# Reading a nanobody interface, edit by edit

A helical proline, ringed by aromatic side chains of the starting nanobody, is the landmark of this site. The target is a dinitrogenase iron-molybdenum cofactor biosynthesis protein from a Micrarchaeota archaeon. All structures and binding outcomes here come from a predictive model, not from measurement.

Target sequence: MKAIVPSQTPSMDSKLSPVFGRCPYFMLVEIEGGKVVGNTAVPNEAANQQGGAGVAAAQAAHDQGATTLIAGTVGPKAFSALESFGIEVYDSTSGTVQENVDAFLQGKLPKANPGSHAGFLKK

Starting nanobody: QVQLVESGGGLVQAGGSLRLSCAASGFTDGIYWMYWYRQAPGKEREWVAAIELPFGDTEYADSVKGRFTISRDNAKNTVYLQMNSLKPEDTAVYYCYVYLGGKYWGQGTQVTVSA

Folding the sequences together gives this model.
């Protein structure tokens, strides 16, 4: 499986970007048998786009073969696009990309739903 | 402690306009998305509009597109919902919402549109 993580720098040691659509970089993390087997960083070409950055970022995640996004915030249309692509969204926590991937692999990150990022339900 | 305070609700005739405000306070980082939701009697809460900060990208539910405009006062942590061409179907309690590592809702403001 392949996870995608918005990051501030092109490193597994980076802090996550607080936003998905306009993050500077994506970390692409390959996972096999519950272990990280590779990672690459790509710049987010949508970061400075006039409008539609979130949907463009979701398309890029799909084109990269990601099945999982670990993120802090995702806009409503980006979330809908990710759902339509079959990309599962997990709520990030504080820390680095590596720490968030480790938490994901341990089952410690909650799966996001429209209510988590889009606020459909009261907490 | 994050606080969201809505204002501007009221009674208006169909075809009229209202402007809602949502003031956000009590946080140390910037807001990245701010949302308006509404809940009509006997229905589930539904998303209406959203704005991404600081770029100002806006998104709307299909039912309000072209009639409602979300905007921000750049000098304040306040967003607005300008509601034009109001219909009785727009009658609801309107809530603002942010996600800042947790879910934060305002108390809501009632909008009532009479036929």
């Amino acid at each position: 499986m392949k996870a995608i993580v918005p990051s501030q720098t092109p490193s597994m040691d980076s802090k996550l970007s607080p936003v998905f659509g306009r993050c500077p970089y994506f970390m692409l993390v390959e996972i096999e048998g519950g272990k990280v087997v590779g990672n690459t960083a790509v710049p987010n070409e949508a970061a400075n786009q006039q409008g539609g950055a979130g949907v463009a970022a979701a398309q890029a995640a799909h084109d990269q073969g990601a099945t999982t996004l670990i993120a802090g915030t995702v806009g409503p249309k980006a979330f809908s696009a990710l759902e339509s692509f079959g990309i599962e969204v997990y709520d990030s926590t504080s820390g680095t990309v590596q720490e968030n991937v480790d938490a994901f692999l341990q089952g410690k990150l909650p799966k996001a739903n429209p209510g988590s990022h889009a606020g459909f339900l009261k907490k | 402690q994050v606080q969201l305070v809505e204002s501007g609700g009221g009674l208006v005739q169909a075809g009229g306009s209202l402007r809602l405000s949502c003031a956000a306070s009590g946080f140390t980082d910037g807001i990245y998305w701010m949302y308006w939701y509404r809940q009509a009697p006997g229905k589930e809460r539904e998303w209406v509009a959203a704005i991404e900060l600081p770029f100002g990208d806006t998104e709307y539910a299909d039912s309000v597109k072209g009639r409602f405009t979300i905007s921000r006062d750049n000098a304040k942590n306040t967003v607005y919902l300008q509601m034009n061409s109001l219909k009785p179907e727009d009658t609801a309690v309107y809530y603002c919402y942010v996600y800042l590592g947790g879910k934060y809702w305002g108390q809501g403001t009632q909008v009532t549109v009479s036929a």

Numbering runs sequentially along each chain, without an antibody scheme. The landmark is target P76. Every edit is to the nanobody, and each round is compared with the reference, the best design so far.

## The helix and the flanking loops

Round 1. What does W33H do in CDR1?

Result: Predicted binding is weaker. The tryptophan lies against target T73, G75 and P76, while with histidine the model cannot place the nanobody reliably. The smaller, more polar ring probably covers this patch poorly.

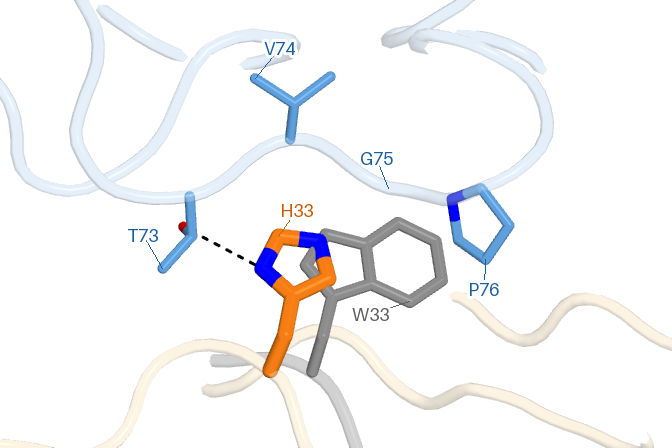
W33H beside target T73, G75 and P76, with the old side chain gray, the new one orange and target residues blue. Here and below, any dashes link polar atoms that lie close in one sampled model; the text follows the consensus of the predictions, so the two can differ.

Round 2. How does K103Y fare in CDR3?

Result: The predicted effect is neutral, and the reference stands. Lysine only grazes target S116, whereas tyrosine hydrogen-bonds to target D91 and touches G119. Added contacts need not bring an advantage.

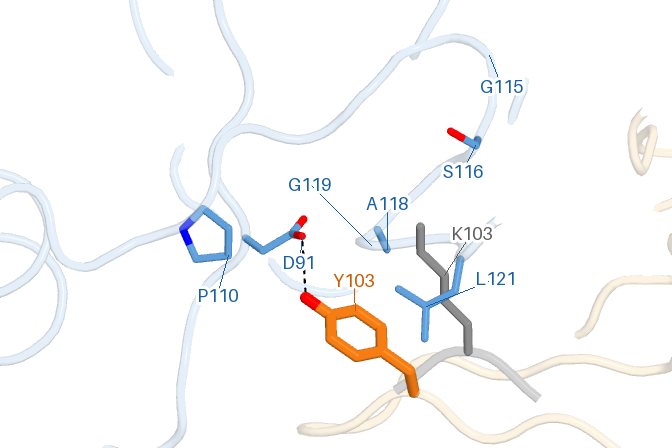
K103Y with target D91, S116 and G119.

Round 3. What follows from pairing G30D and Y35Q in CDR1?

Result: Predicted binding is much stronger, and both edits enter the reference. Position 30 makes no lasting contact before or after. Glutamine keeps the tyrosine's contact with target P76 and adds a hydrogen bond to the target H117 backbone. Its flexible amide may suit that spot, but this round cannot divide the credit.

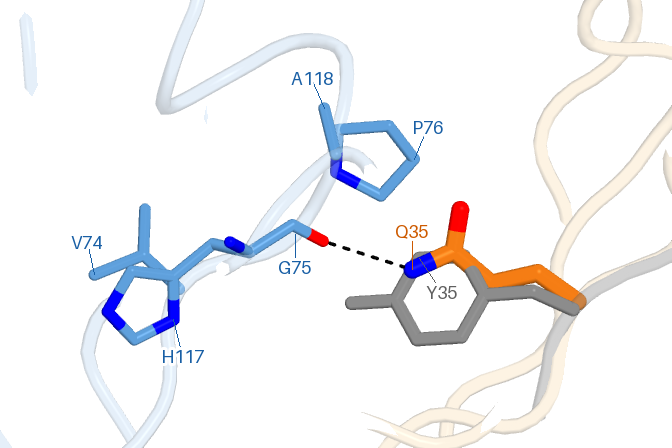
Y35Q with target P76 and H117.

Round 4. Does Y32G change things in CDR1?

Result: Predicted binding is about the same, so the reference keeps tyrosine. Its ring rests on target P18, V19 and T73, while glycine scarcely reaches P18 and V19. The nanobody repositions, perhaps compensating through a new salt bridge from its D29 to target K15.

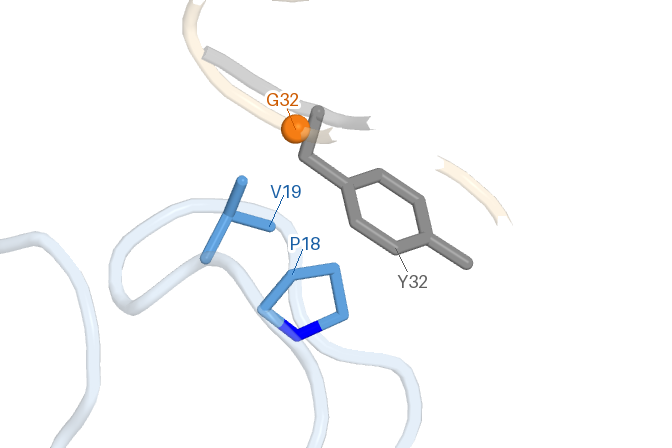
Y32G near target P18 and V19, with the old binder laid onto the new pose.

Round 5. What about W33L in CDR1?

Result: This is a far poorer predicted binder. Tryptophan covers target G75 and P76, and leucine leaves the placement uncertain. Hydrophobicity alone seems insufficient: neither leucine nor histidine matches the broad indole face.

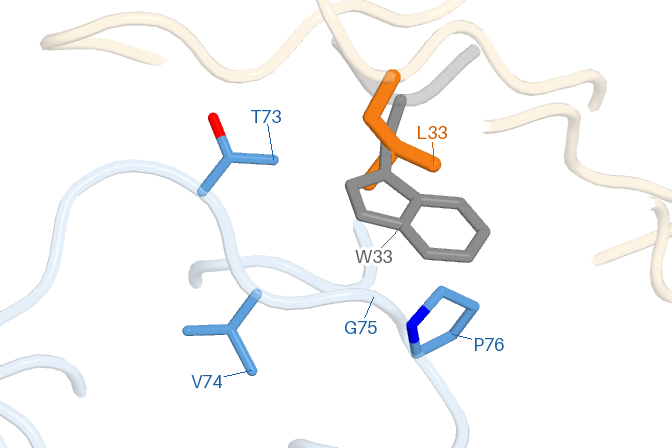
W33L with target G75 and P76.

Round 6. What comes of G101K in CDR3?

Result: The predicted effect is positive, and K101 joins the reference. Neither residue holds a steady contact with the target here, so contacts do not explain the gain.

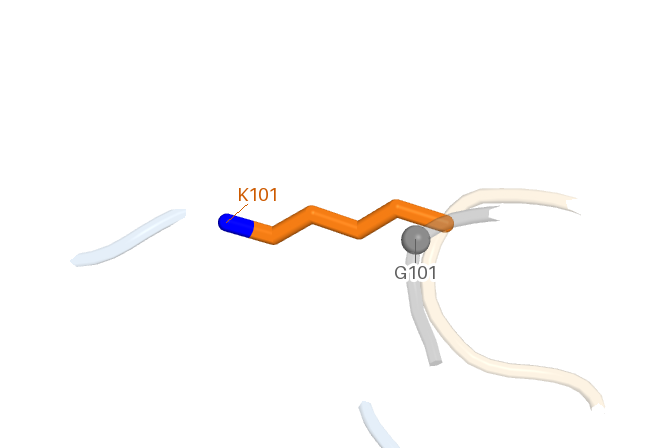
G101K, with no target residue near enough to draw.

Round 7. How does F55Y compare in CDR2?

Result: Predicted binding is essentially unchanged, and F55 stays. Phenylalanine meets target V19 and R22, while tyrosine keeps only R22. Either ring can plausibly lie along the arginine.

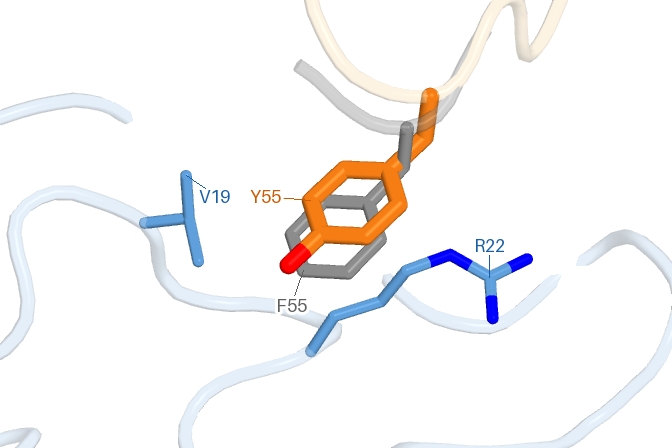
F55Y with target V19 and R22.

## Around target D91, K77 and the C-terminal loop

Round 8. What happens with Y99V in CDR3?

Result: Predicted binding weakens. Tyrosine hydrogen-bonds to target D91 and nestles against S116 and H117. Valine instead bonds to target T73 through the backbone, in an altered pose. It probably lacks the reach and the hydroxyl to engage the aspartate.

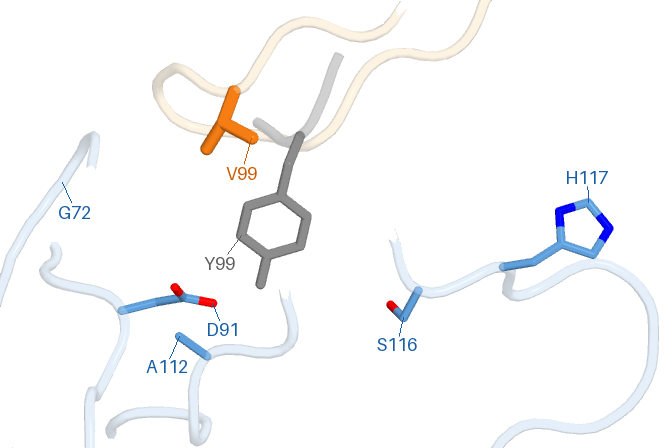
Y99V with target D91, S116 and H117.

Round 9. How do E59K in CDR2 and Y99T in CDR3 fare together?

Result: The predicted effect is strongly negative. The nanobody docks differently: position 59 trades its hydrogen bond to the target K77 backbone for a salt bridge with D91, and position 99 leaves D91 for target K108 and P110. Charge reversal beside K77, the lost ring, or both could be responsible.

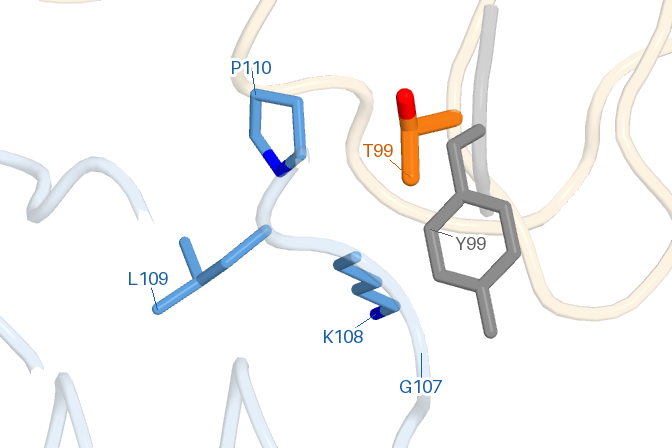
Y99T near target K108 and P110, with the old binder laid onto the new pose.

Round 10. And E59Y in CDR2 with K103Y in CDR3?

Result: Predicted binding is much weaker. Y59 still touches target K77 but loses the backbone hydrogen bond. Position 103 exchanges its bond to the target G115 backbone for bonds to D91 and N113 as the nanobody moves. K103Y alone was neutral in an earlier reference, which points tentatively to the loss of E59.

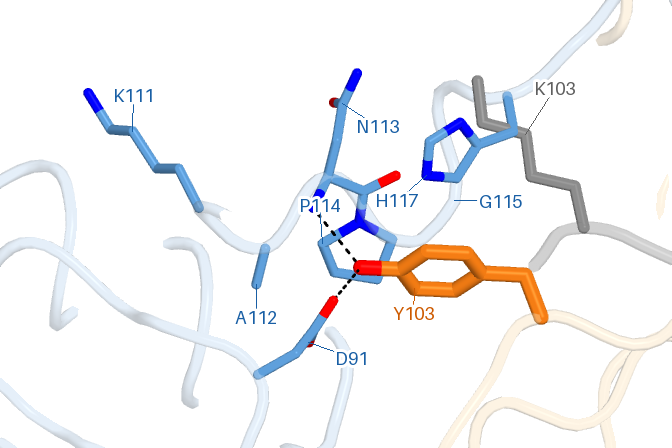
K103Y with target D91, N113, P114 and G115.

Round 11. What if W33L in CDR1 accompanies Y99T in CDR3?

Result: The pair gives a much poorer predicted binder, with no dependable placement. The rings that met target P76 and D91 are both gone. W33L is already very damaging alone, so the threonine's share is unknown.

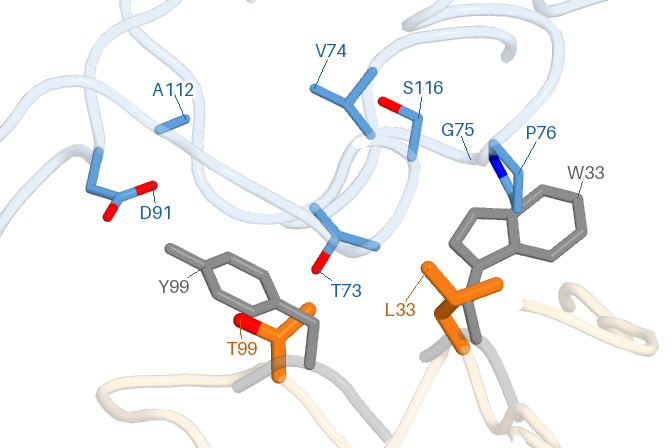
W33L and Y99T with target G75, P76, D91 and S116.

Round 12. Where does Q35F in CDR1 lead?

Result: Predicted binding falls sharply. Phenylalanine keeps the contact with target P76 but cannot hydrogen-bond to the H117 backbone, and the pose changes. Together with round 3, this suggests that a slim polar side chain fits better here than an aromatic ring.

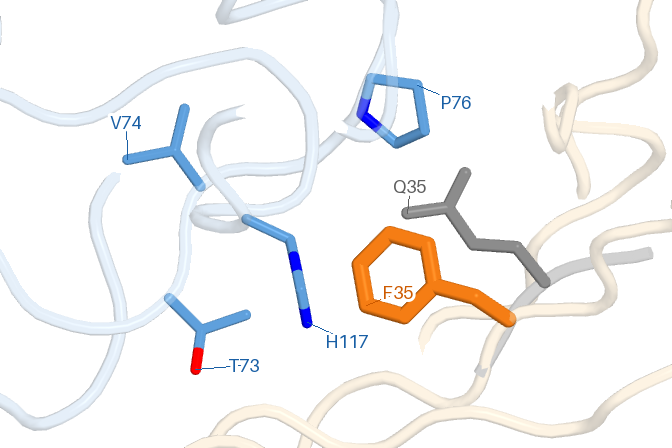
Q35F with target P76 and H117.

Round 13. What does Y97K do in CDR3?

Result: Its predicted effect is strongly negative. Tyrosine lies against target S116 and hydrogen-bonds to the G115 and S116 backbone, while lysine bonds to the P114 backbone instead. Nanobody Q35 and Y37 also lose their bonds to this loop, so the ring may help position it.

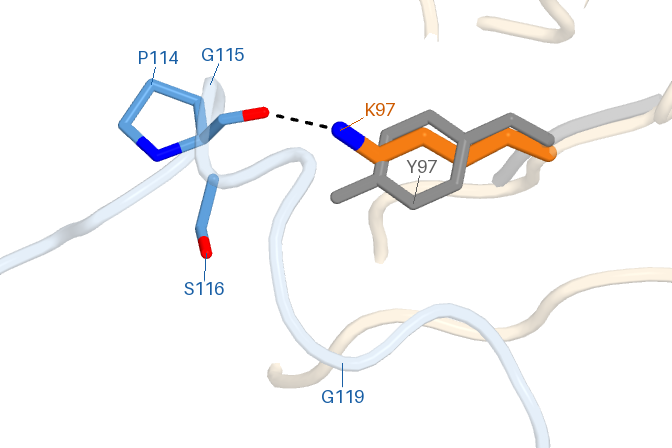
Y97K with target P114, G115 and S116.

Round 14. How does Y97R fare at the same position?

Result: Predicted binding is far weaker. The tyrosine's bonds to target G115 and S116 give way to an unresolved binding mode. A long, charged hydrogen-bond donor appears to be no substitute for the rigid ring.

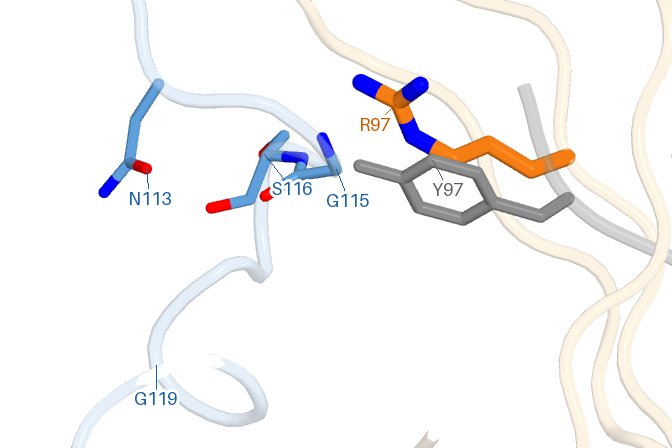
Y97R with target G115 and S116.

## The periphery and the CDR3 contacts

Round 15. What is the effect of D29S in CDR1?

Result: This is a better predicted binder and becomes the reference. Neither side chain steadily touches the target, but the nanobody resettles. Its Y97 now bonds to the target P114 backbone and its Y99 to that of N113, while its Q35 and Y37 lose their bonds to H117 and G119. The benefit seems indirect, and the Q35 bond appears dispensable in this pose.

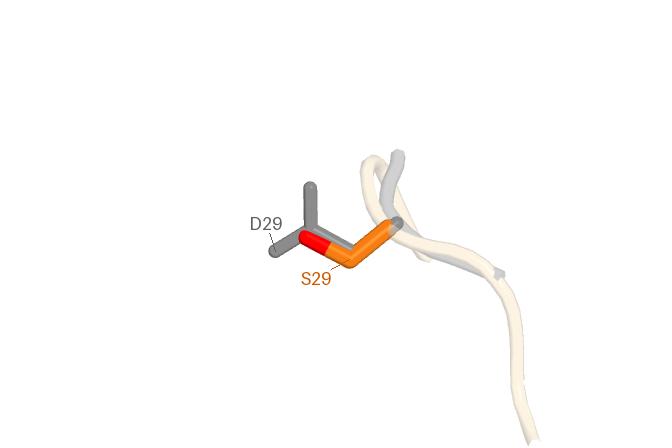
D29S, with no target residue near enough to draw.

Round 16. Does T58K matter in CDR2?

Result: Predicted binding stays about level, and T58 remains. Neither residue engages the target consistently, so the extra charge probably has little to act on.

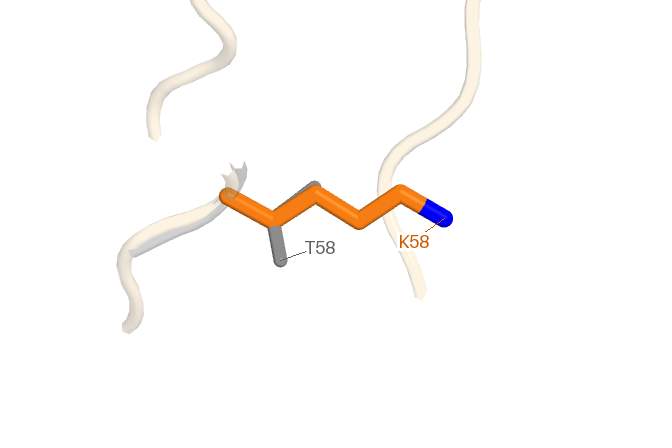
T58K, with no target residue near enough to draw.

Round 17. What does Y97F do in CDR3?

Result: The predicted effect is negative. Removing the hydroxyl removes the hydrogen bond to the target P114 backbone, leaving no stable contact. Given the lysine and arginine results, this position seems to need both ring and hydroxyl.

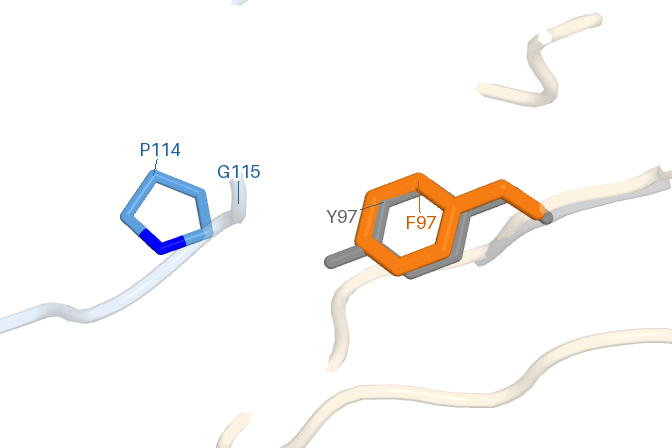
Y97F with target P114 and G115.

Round 18. What comes of F55M in CDR2 with Y99N in CDR3?

Result: Predicted binding is much weaker. Methionine keeps target R22 but loses V19. Tyrosine bonded to target D91 and N113 and lay along A112 and P114, whereas asparagine merely brushes T73 and N113. The shorter side chain at 99 is a likely contributor, though neither edit is isolated.

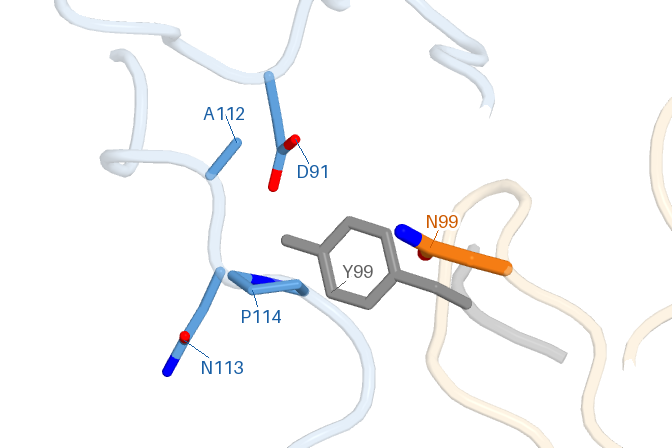
Y99N with target D91, A112, N113 and P114.

## The whole interface

The overall best is the round 15 design, carrying D29S, G30D, Y35Q and G101K. It is a far better predicted binder than the start, with a confidently modelled interface.

Final nanobody: QVQLVESGGGLVQAGGSLRLSCAASGFTSDIYWMQWYRQAPGKEREWVAAIELPFGDTEYADSVKGRFTISRDNAKNTVYLQMNSLKPEDTAVYYCYVYLKGKYWGQGTQVTVSA

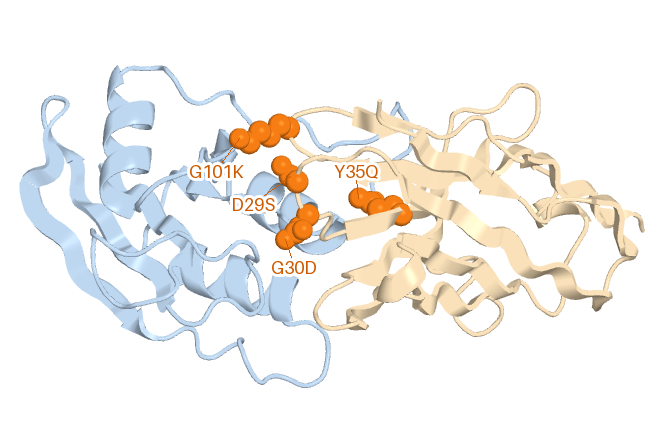
The whole final complex, with the target pale blue, the binder pale orange and side chains that differ from the start as orange spheres.

The predictions favor a broad tryptophan at nanobody position 33 over target G75 and P76, with a slim, polar glutamine at 35 and with W47 and A50 completing the proline's surroundings. They favor tyrosines at 97 and 99, whose rings and hydroxyls suit the target's C-terminal loop and D91.

Acidic nanobody residues face the target's basic ones. E59 beside K77 looks worth keeping, though it is only changed alongside other edits, and D57 forms a modelled salt bridge with R22 that is never tested. Position 55 accepts phenylalanine or tyrosine, while 32 and 58 tolerate the edits tried. Serine at 29 and lysine at 101 are favored for less clear reasons, although K101 bonds to the target S92 backbone in the final model.

The predictions argue against smaller side chains at 33 or 99, phenylalanine at 35, and a positive charge or missing hydroxyl at 97.